Biochemist: The target is an anti-sigma-28 factor FlgM C-terminal domain-containing protein from Micrococcales, possibly just one domain: MATDEQQRPENDDDEAVDQVIDEVRDDIRHGHVEDDVSHVLDERLEEAGMHLRPEVVEDLAEQIENDVSI

The starting binder is a nanobody: QVQLVESGGALVQPGGSLRLSCAASGFLSHIFLVRWYRQAPGKEREWVAGIFIRKGETSYEDSVEGRFTISRDDARNTVYLQMNSLKPEDTAVYYCAALQRDSDGDWPYYWGQGTQVTVSS

Modelled complex:
């Protein structure tokens, strides 16, 4: 168990990404996102210290947007 | 890294149903998103459905919404795609992919080998 995690993974980072995704989803549902969702997501992830590749951010944004579509 | 194996592809008649499985093994931590894609011969691979693994939120491409359901079985480390009301245009090789953060802090996708679904009268 401990040897599988030879470096302590940053579970805080995992939770931070989850939190940003949830917050962006909620903002879209409440009409608080005026800009491109992928741009907003990238900015908030970077503010949280998370630096994801653009194509990953776009996939996450697409996933969230389809989640909230009618 | 995670290893993914798809199964469940078959030949079915229009209107039929199939359930695809994406079994995960290996290093299972830090998986955020599992998606199904499909690729018909001569066409670009297209996104079909996805699930945020830890939160359970799901999303679907418009043409499959209402017909396909993505789900997860925690006990089996498996993601399913239930496909109902199948149409000839659903014919494709179906792939699952997992977005997993690696030890370098990158976010690669890991892909299965694919499973063939054929919908034909």
């Amino acid at each position: 168990m401990a040897t599988d995690e030879q470096q302590r993974p940053e579970n805080d980072d995992d939770e931070a990404v989850d939190q940003v995704i949830d917050e962006v989803r909620d903002d879209i549902r409440h009409g608080h996102v005026e800009d491109d969702v992928s741009h907003v997501l990238d900015e908030r992830l970077e503010e949280a210290g998370m630096h994801l590749r653009p194509e990953v951010v776009e996939d996450l944004a697409e996933q969230i947007e389809n989640d909230v579509s009618i | 890294q995670v290893q993914l194996v798809e199964s469940g592809g078959a030949l079915v008649q229009p209107g039929g149903s199939l359930r695809l499985s994406c079994a995960a093994s290996g290093f299972l931590s830090h998986i955020f998103l599992v998606r199904w894609y499909r690729q018909a011969p001569g066409k670009e691979r297209e996104w079909v459905a996805g699930i945020f693994i830890r939160k359970g939120e799901t999303s679907y491409e418009d043409s499959v919404e209402g017909r396909f359901t993505i789900s997860r079985d925690d006990a089996r480390n498996t993601v399913y795609l239930q496909m109902n009301s199948l149409k000839p245009e659903d014919t494709a090789v179906y792939y699952c992919a997992a977005l997993q953060r690696d030890s370098d802090g990158d976010w690669p996708y890991y892909w299965g080998q694919g499973t063939q679904v054929t919908v034909s009268s």

How does it sit?

Structural biologist: All structures and binding effects here are computed, not measured. Numbering is sequential along each chain. The nanobody covers an acidic, largely helical surface. Its CDR1 reaches target D14, V17 and Q63, CDR2 spans target D18 to R25 and L60 to D67, and CDR3 meets target L52, V56 and D59.

Biochemist: What does Y109R in CDR3 do?

Structural biologist: It comes out behind the start in the prediction. Tyrosine rests against target D59 and hydrogen-bonds to it. Arginine forms a salt bridge instead, while other contacts shift. Matching the charge apparently does not make up for losing the ring.

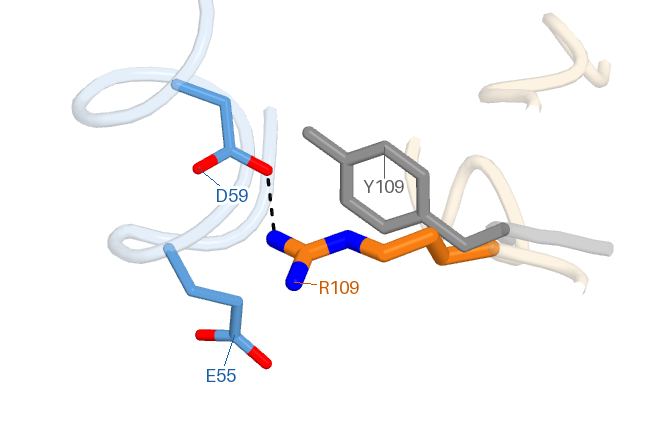
Y109R, with the old side chain gray, the new one orange, and target E55 and D59 blue. Each close-up shows one of several predicted models, with close polar atoms joined by dashes; the text goes by what most predictions agree on, which may be fewer bonds.

Biochemist: And R35T in CDR1 with R54F in CDR2?

Structural biologist: That is a far poorer predicted binder. Binder R35 forms salt bridges with target D59 and E62, and binder R54 with target D18. Removing both charges plausibly hurts on this acidic surface, but the design has no reliable placement, and the two effects cannot be separated.

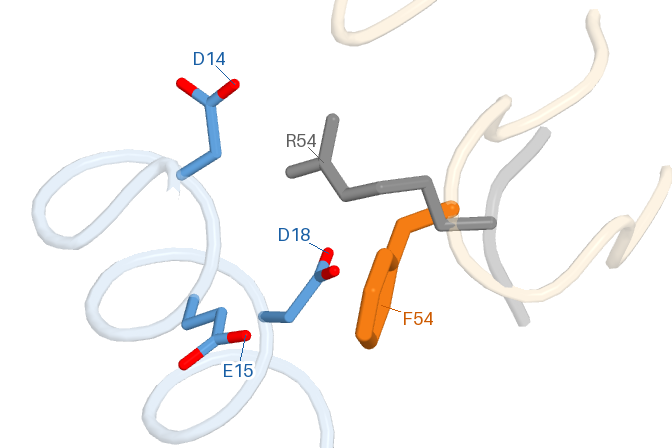
R54F beside target D14, E15 and D18.

Biochemist: What about H30R in CDR1?

Structural biologist: The prediction puts it behind the current lead, still the start. Histidine touches target P9 and hydrogen-bonds to target D14. Arginine stays against D14 but loses that bond and the proline contact, pairing with target E10 in what seems a poor exchange.

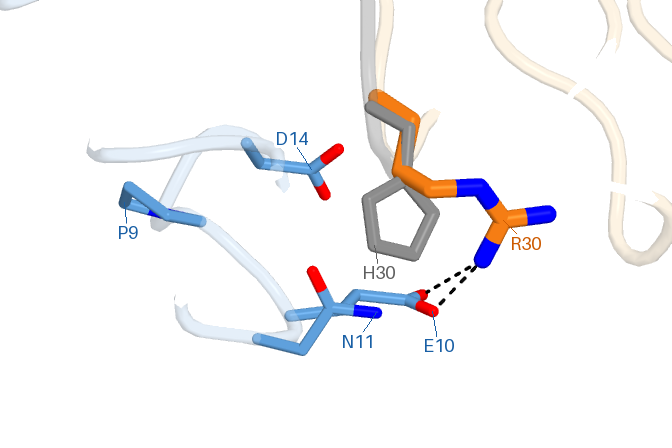
H30R with target P9, E10, N11 and D14.

Biochemist: How does L33Q, also in CDR1, fare?

Structural biologist: It falls far behind in the prediction. Leucine lies against target Q63, with target L60 nearby. The new contacts are too uncertain to describe, but a polar amide may be costly to bury there.

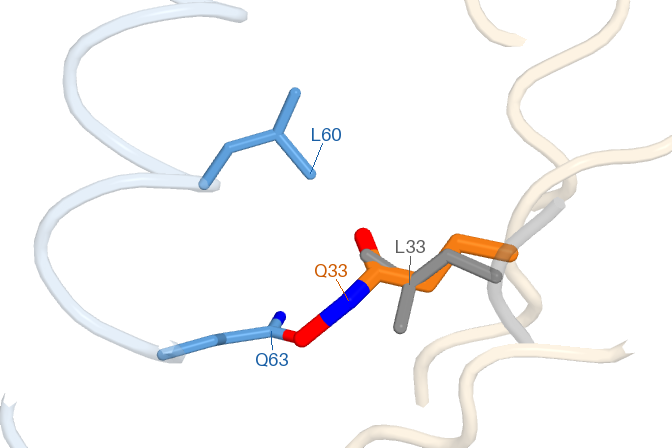
L33Q near target L60 and Q63.

Biochemist: And K55Y in CDR2?

Structural biologist: Predicted binding is much poorer. Lysine pairs with target D22, and neutral tyrosine cannot supply that salt bridge. This is a likely cause, though no dependable structure emerges.

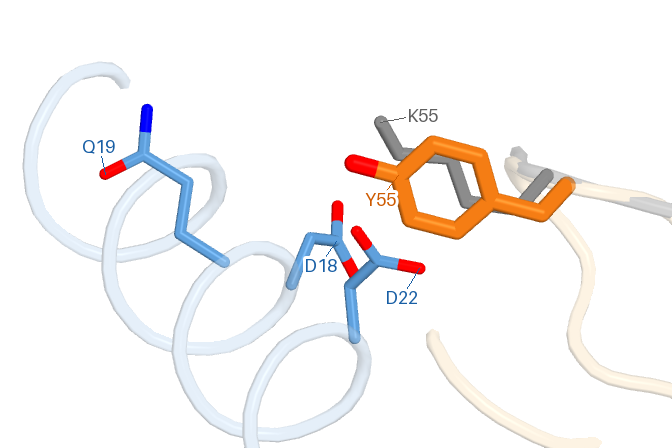
K55Y beside target D18, Q19 and D22.

Biochemist: What happens with H30W and K55N together?

Structural biologist: They come out far behind in the prediction, with the binding geometry unresolved. A bulkier ring replaces the histidine at target D14, and the charge facing target D22 disappears again. Either could contribute.

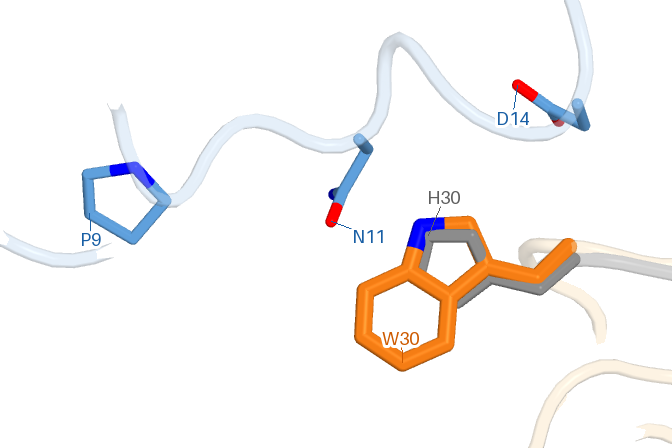
H30W near target P9, N11 and D14.

Biochemist: How about K55E with T58K, both in CDR2?

Structural biologist: This design is a poorer predicted binder. The glutamate faces the like charge of target D22 but finds a salt bridge with target R25, which may explain a smaller setback than with tyrosine. Binder position 58 only grazes target Q63 and D67, before and after.

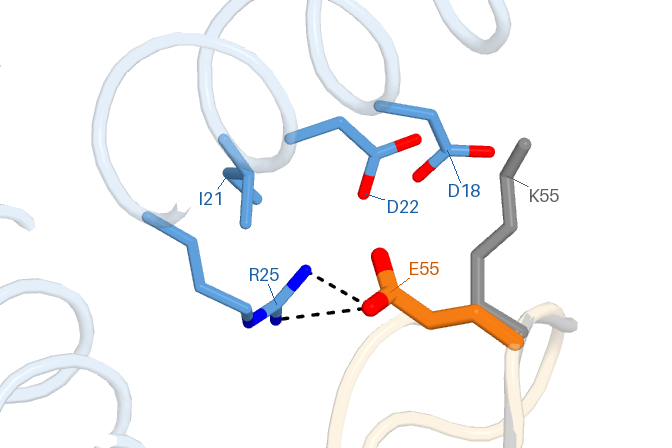
K55E among target D18, I21, D22 and R25.

Biochemist: What does R35N do alone?

Structural biologist: It lands far behind the current lead in the prediction. Arginine bridges target D59 and E62 and hydrogen-bonds to target Q63. The variant cannot be placed reliably, but short, neutral asparagine presumably cannot sustain that network.

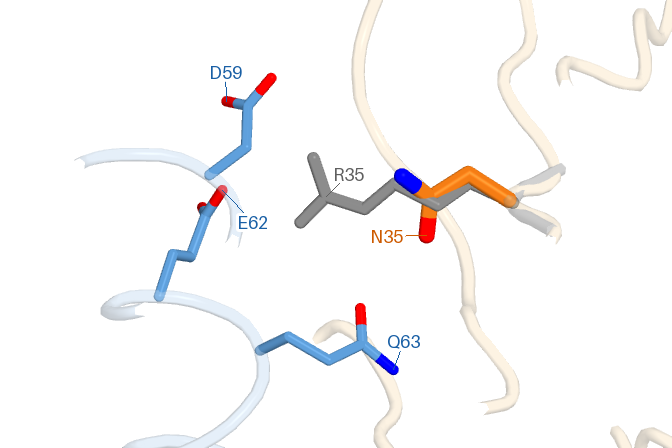
R35N laid onto the earlier design's pose, with target D59, E62 and Q63.

Biochemist: And H30F combined with W107I in CDR3?

Structural biologist: The pair makes a much poorer predicted binder, without a trustworthy pose. Tryptophan covers target V17, L52 and V56, a hydrophobic patch that isoleucine may be too small to span. Phenylalanine also lacks histidine's means of hydrogen-bonding to target D14, so neither takes sole blame.

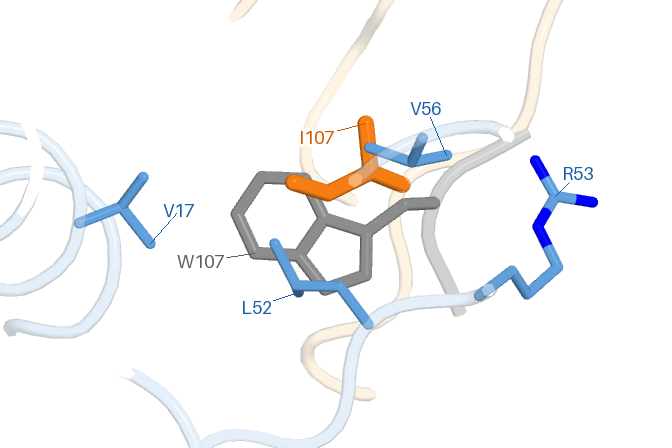
W107I with target V17, L52, R53 and V56.

Biochemist: What about Y109Q?

Structural biologist: It comes out behind in the prediction. Glutamine hardly reaches target D59, losing tyrosine's hydrogen bond and packing, and binder F52 loses contact with target L60. Together with the arginine result, this suggests that the ring itself is useful.

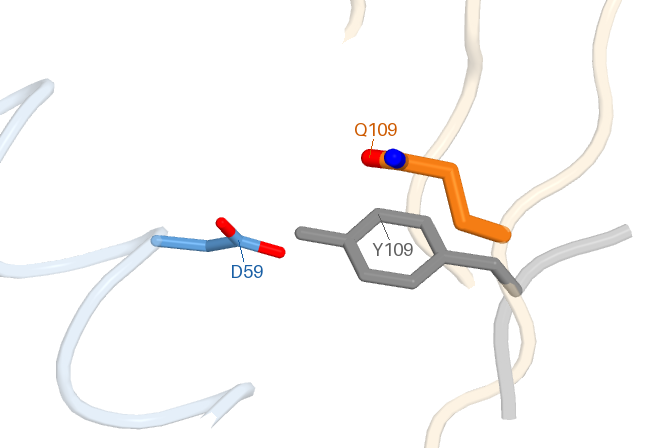
Y109Q beside target D59.

Biochemist: How does S59T in CDR2 compare?

Structural biologist: It is a poorer predicted binder. Serine hydrogen-bonds to the backbone of target Q63 and D67. Threonine keeps the same neighbours and bonds to Q63, but loses those backbone bonds, perhaps because its methyl group redirects the hydroxyl.

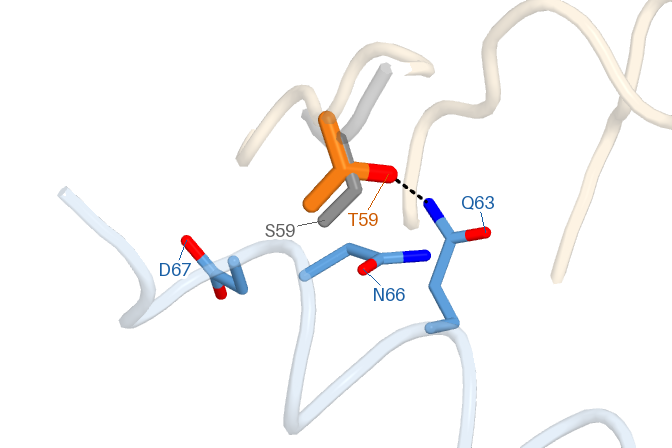
S59T with target Q63, N66 and D67.

Biochemist: And E57N with S59K in that same loop?

Structural biologist: The prediction places them behind. Asparagine still touches target R25 and removes a negative charge near target D67. Lysine, however, gives up serine's backbone bonds to lie against target E62 and Q63, while the binder's framework W47 loses target N66. Those losses may outweigh any charge relief.

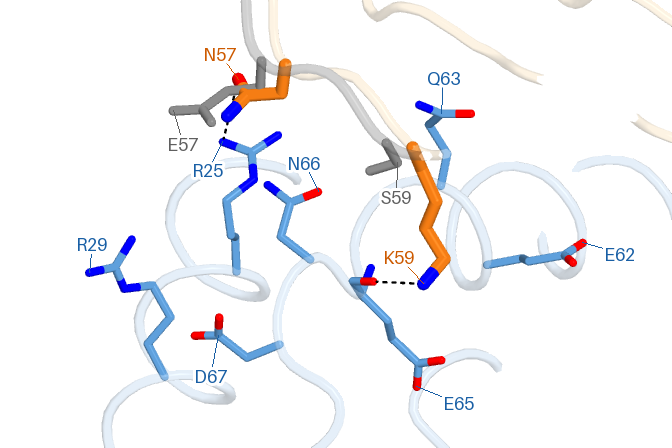
S59K and E57N with target residues including R25, E62, Q63, N66 and D67.

Biochemist: What does F32L in CDR1 do?

Structural biologist: It comes out ahead in the prediction and becomes the current lead. Phenylalanine touches target D14 and V17, whereas leucine nestles against target V17, I21 and L60. Its branched shape seems to suit this nonpolar patch between helices. Binder E57 also gains a salt bridge with target R25, although it nears the like charge of target D22.

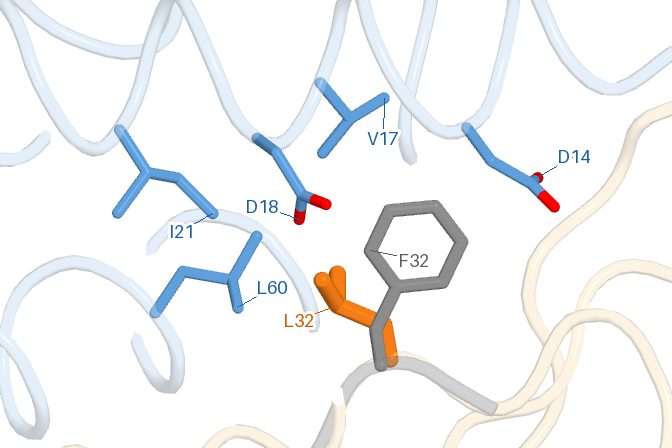
F32L among target D14, V17, D18, I21 and L60.

Biochemist: With F32L carried forward, what about R35N plus S59N?

Structural biologist: That design is a far poorer predicted binder, and its placement is uncertain. It removes the arginine pairing with target D59 and E62 and the serine bonding to the target backbone. R35N alone is already very damaging, so the share of S59N is unclear.

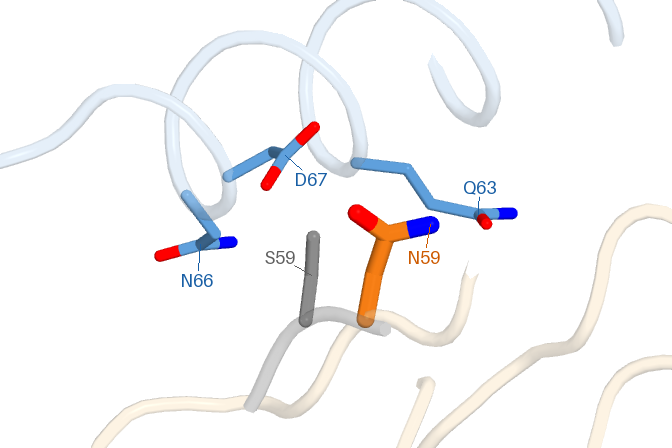
S59N near target Q63, N66 and D67.

Biochemist: And W107L with P108D, both in CDR3?

Structural biologist: They fall behind the current lead in the prediction. Leucine preserves tryptophan's contact with target L52 and its backbone hydrogen bond to target R53. Aspartate adds a salt bridge to R53, which proline only brushes. These contacts do not explain the decline.

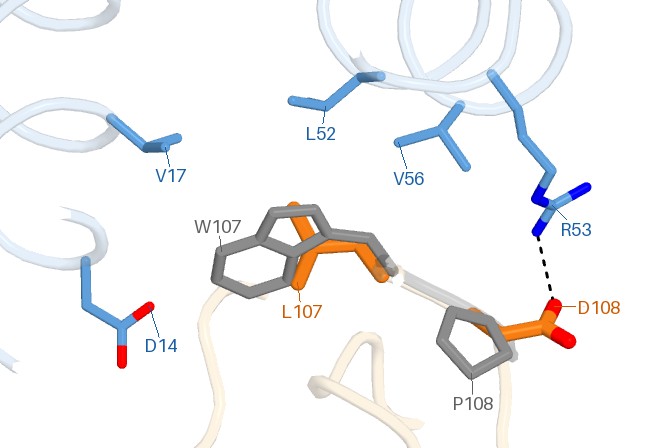
W107L and P108D with target D14, V17, L52, R53 and V56.

Biochemist: How do H30S and E57Y fare together?

Structural biologist: They give a better predicted binder, and both join F32L in the current lead. Glutamate pairs with target R25 but sits near acidic target D22 and D67. Tyrosine lies against R25 and D22 and hydrogen-bonds to the latter, plausibly replacing repulsion with a useful contact. Serine drops histidine's bond to target D14 and finds no lasting partner. Other contacts shift too, with binder W47 gaining a hydrogen bond to target Q63. Neither mutation appears alone, so the credit belongs to the pair.

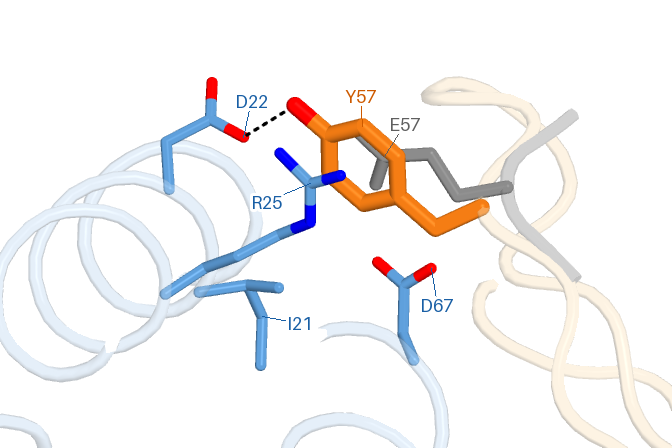
E57Y beside target I21, D22, R25 and D67.

Biochemist: What about R101H with W107I in CDR3?

Structural biologist: That comes out far behind in the prediction. In the current lead, binder R101 forms a salt bridge with target D13, while histidine merely touches target D13 and M50. Isoleucine abandons tryptophan's contacts with target V17 and L52 and only skims target R53. Both losses probably matter.

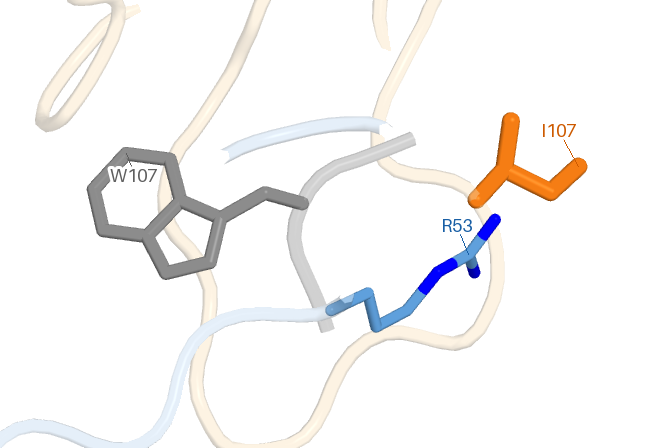
W107I near target R53, with the old binder laid onto the new pose.

Biochemist: Which design is best overall?

Structural biologist: The one carrying H30S, F32L and E57Y, a far better predicted binder than the start, with a confidently modelled interface: QVQLVESGGALVQPGGSLRLSCAASGFLSSILLVRWYRQAPGKEREWVAGIFIRKGYTSYEDSVEGRFTISRDDARNTVYLQMNSLKPEDTAVYYCAALQRDSDGDWPYYWGQGTQVTVSS

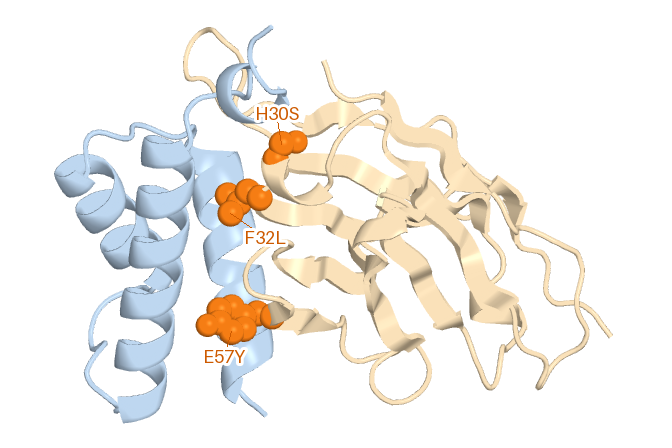
The final complex, with the target pale blue, the binder pale orange, and side chains that differ from the start as orange spheres.

Biochemist: So what does this target want from a binder?

Structural biologist: The predictions favor a hydrophobic centre with well-placed positive charges around it. Binder L32, F52, L99 and W107 cover target V17, I21, L52, V56, L60 and I64, while binder L33 and W47 lie against target Q63. Binder R35 pairs with target D59 and E62, and binder R54, K55 and R101 meet the target's acidic stretch from D13 to D22.

They also favor a small serine at binder position 59 for backbone hydrogen bonds, tyrosine at 109, and tyrosine at 57 together with serine at 30. They argue against removing the binder's charge at 35 or 55, making 33 polar and, on evidence from paired mutations only, shrinking 107. An extra salt bridge is no guarantee: arginine at binder position 30 or 109 makes one, yet predicted binding is poorer.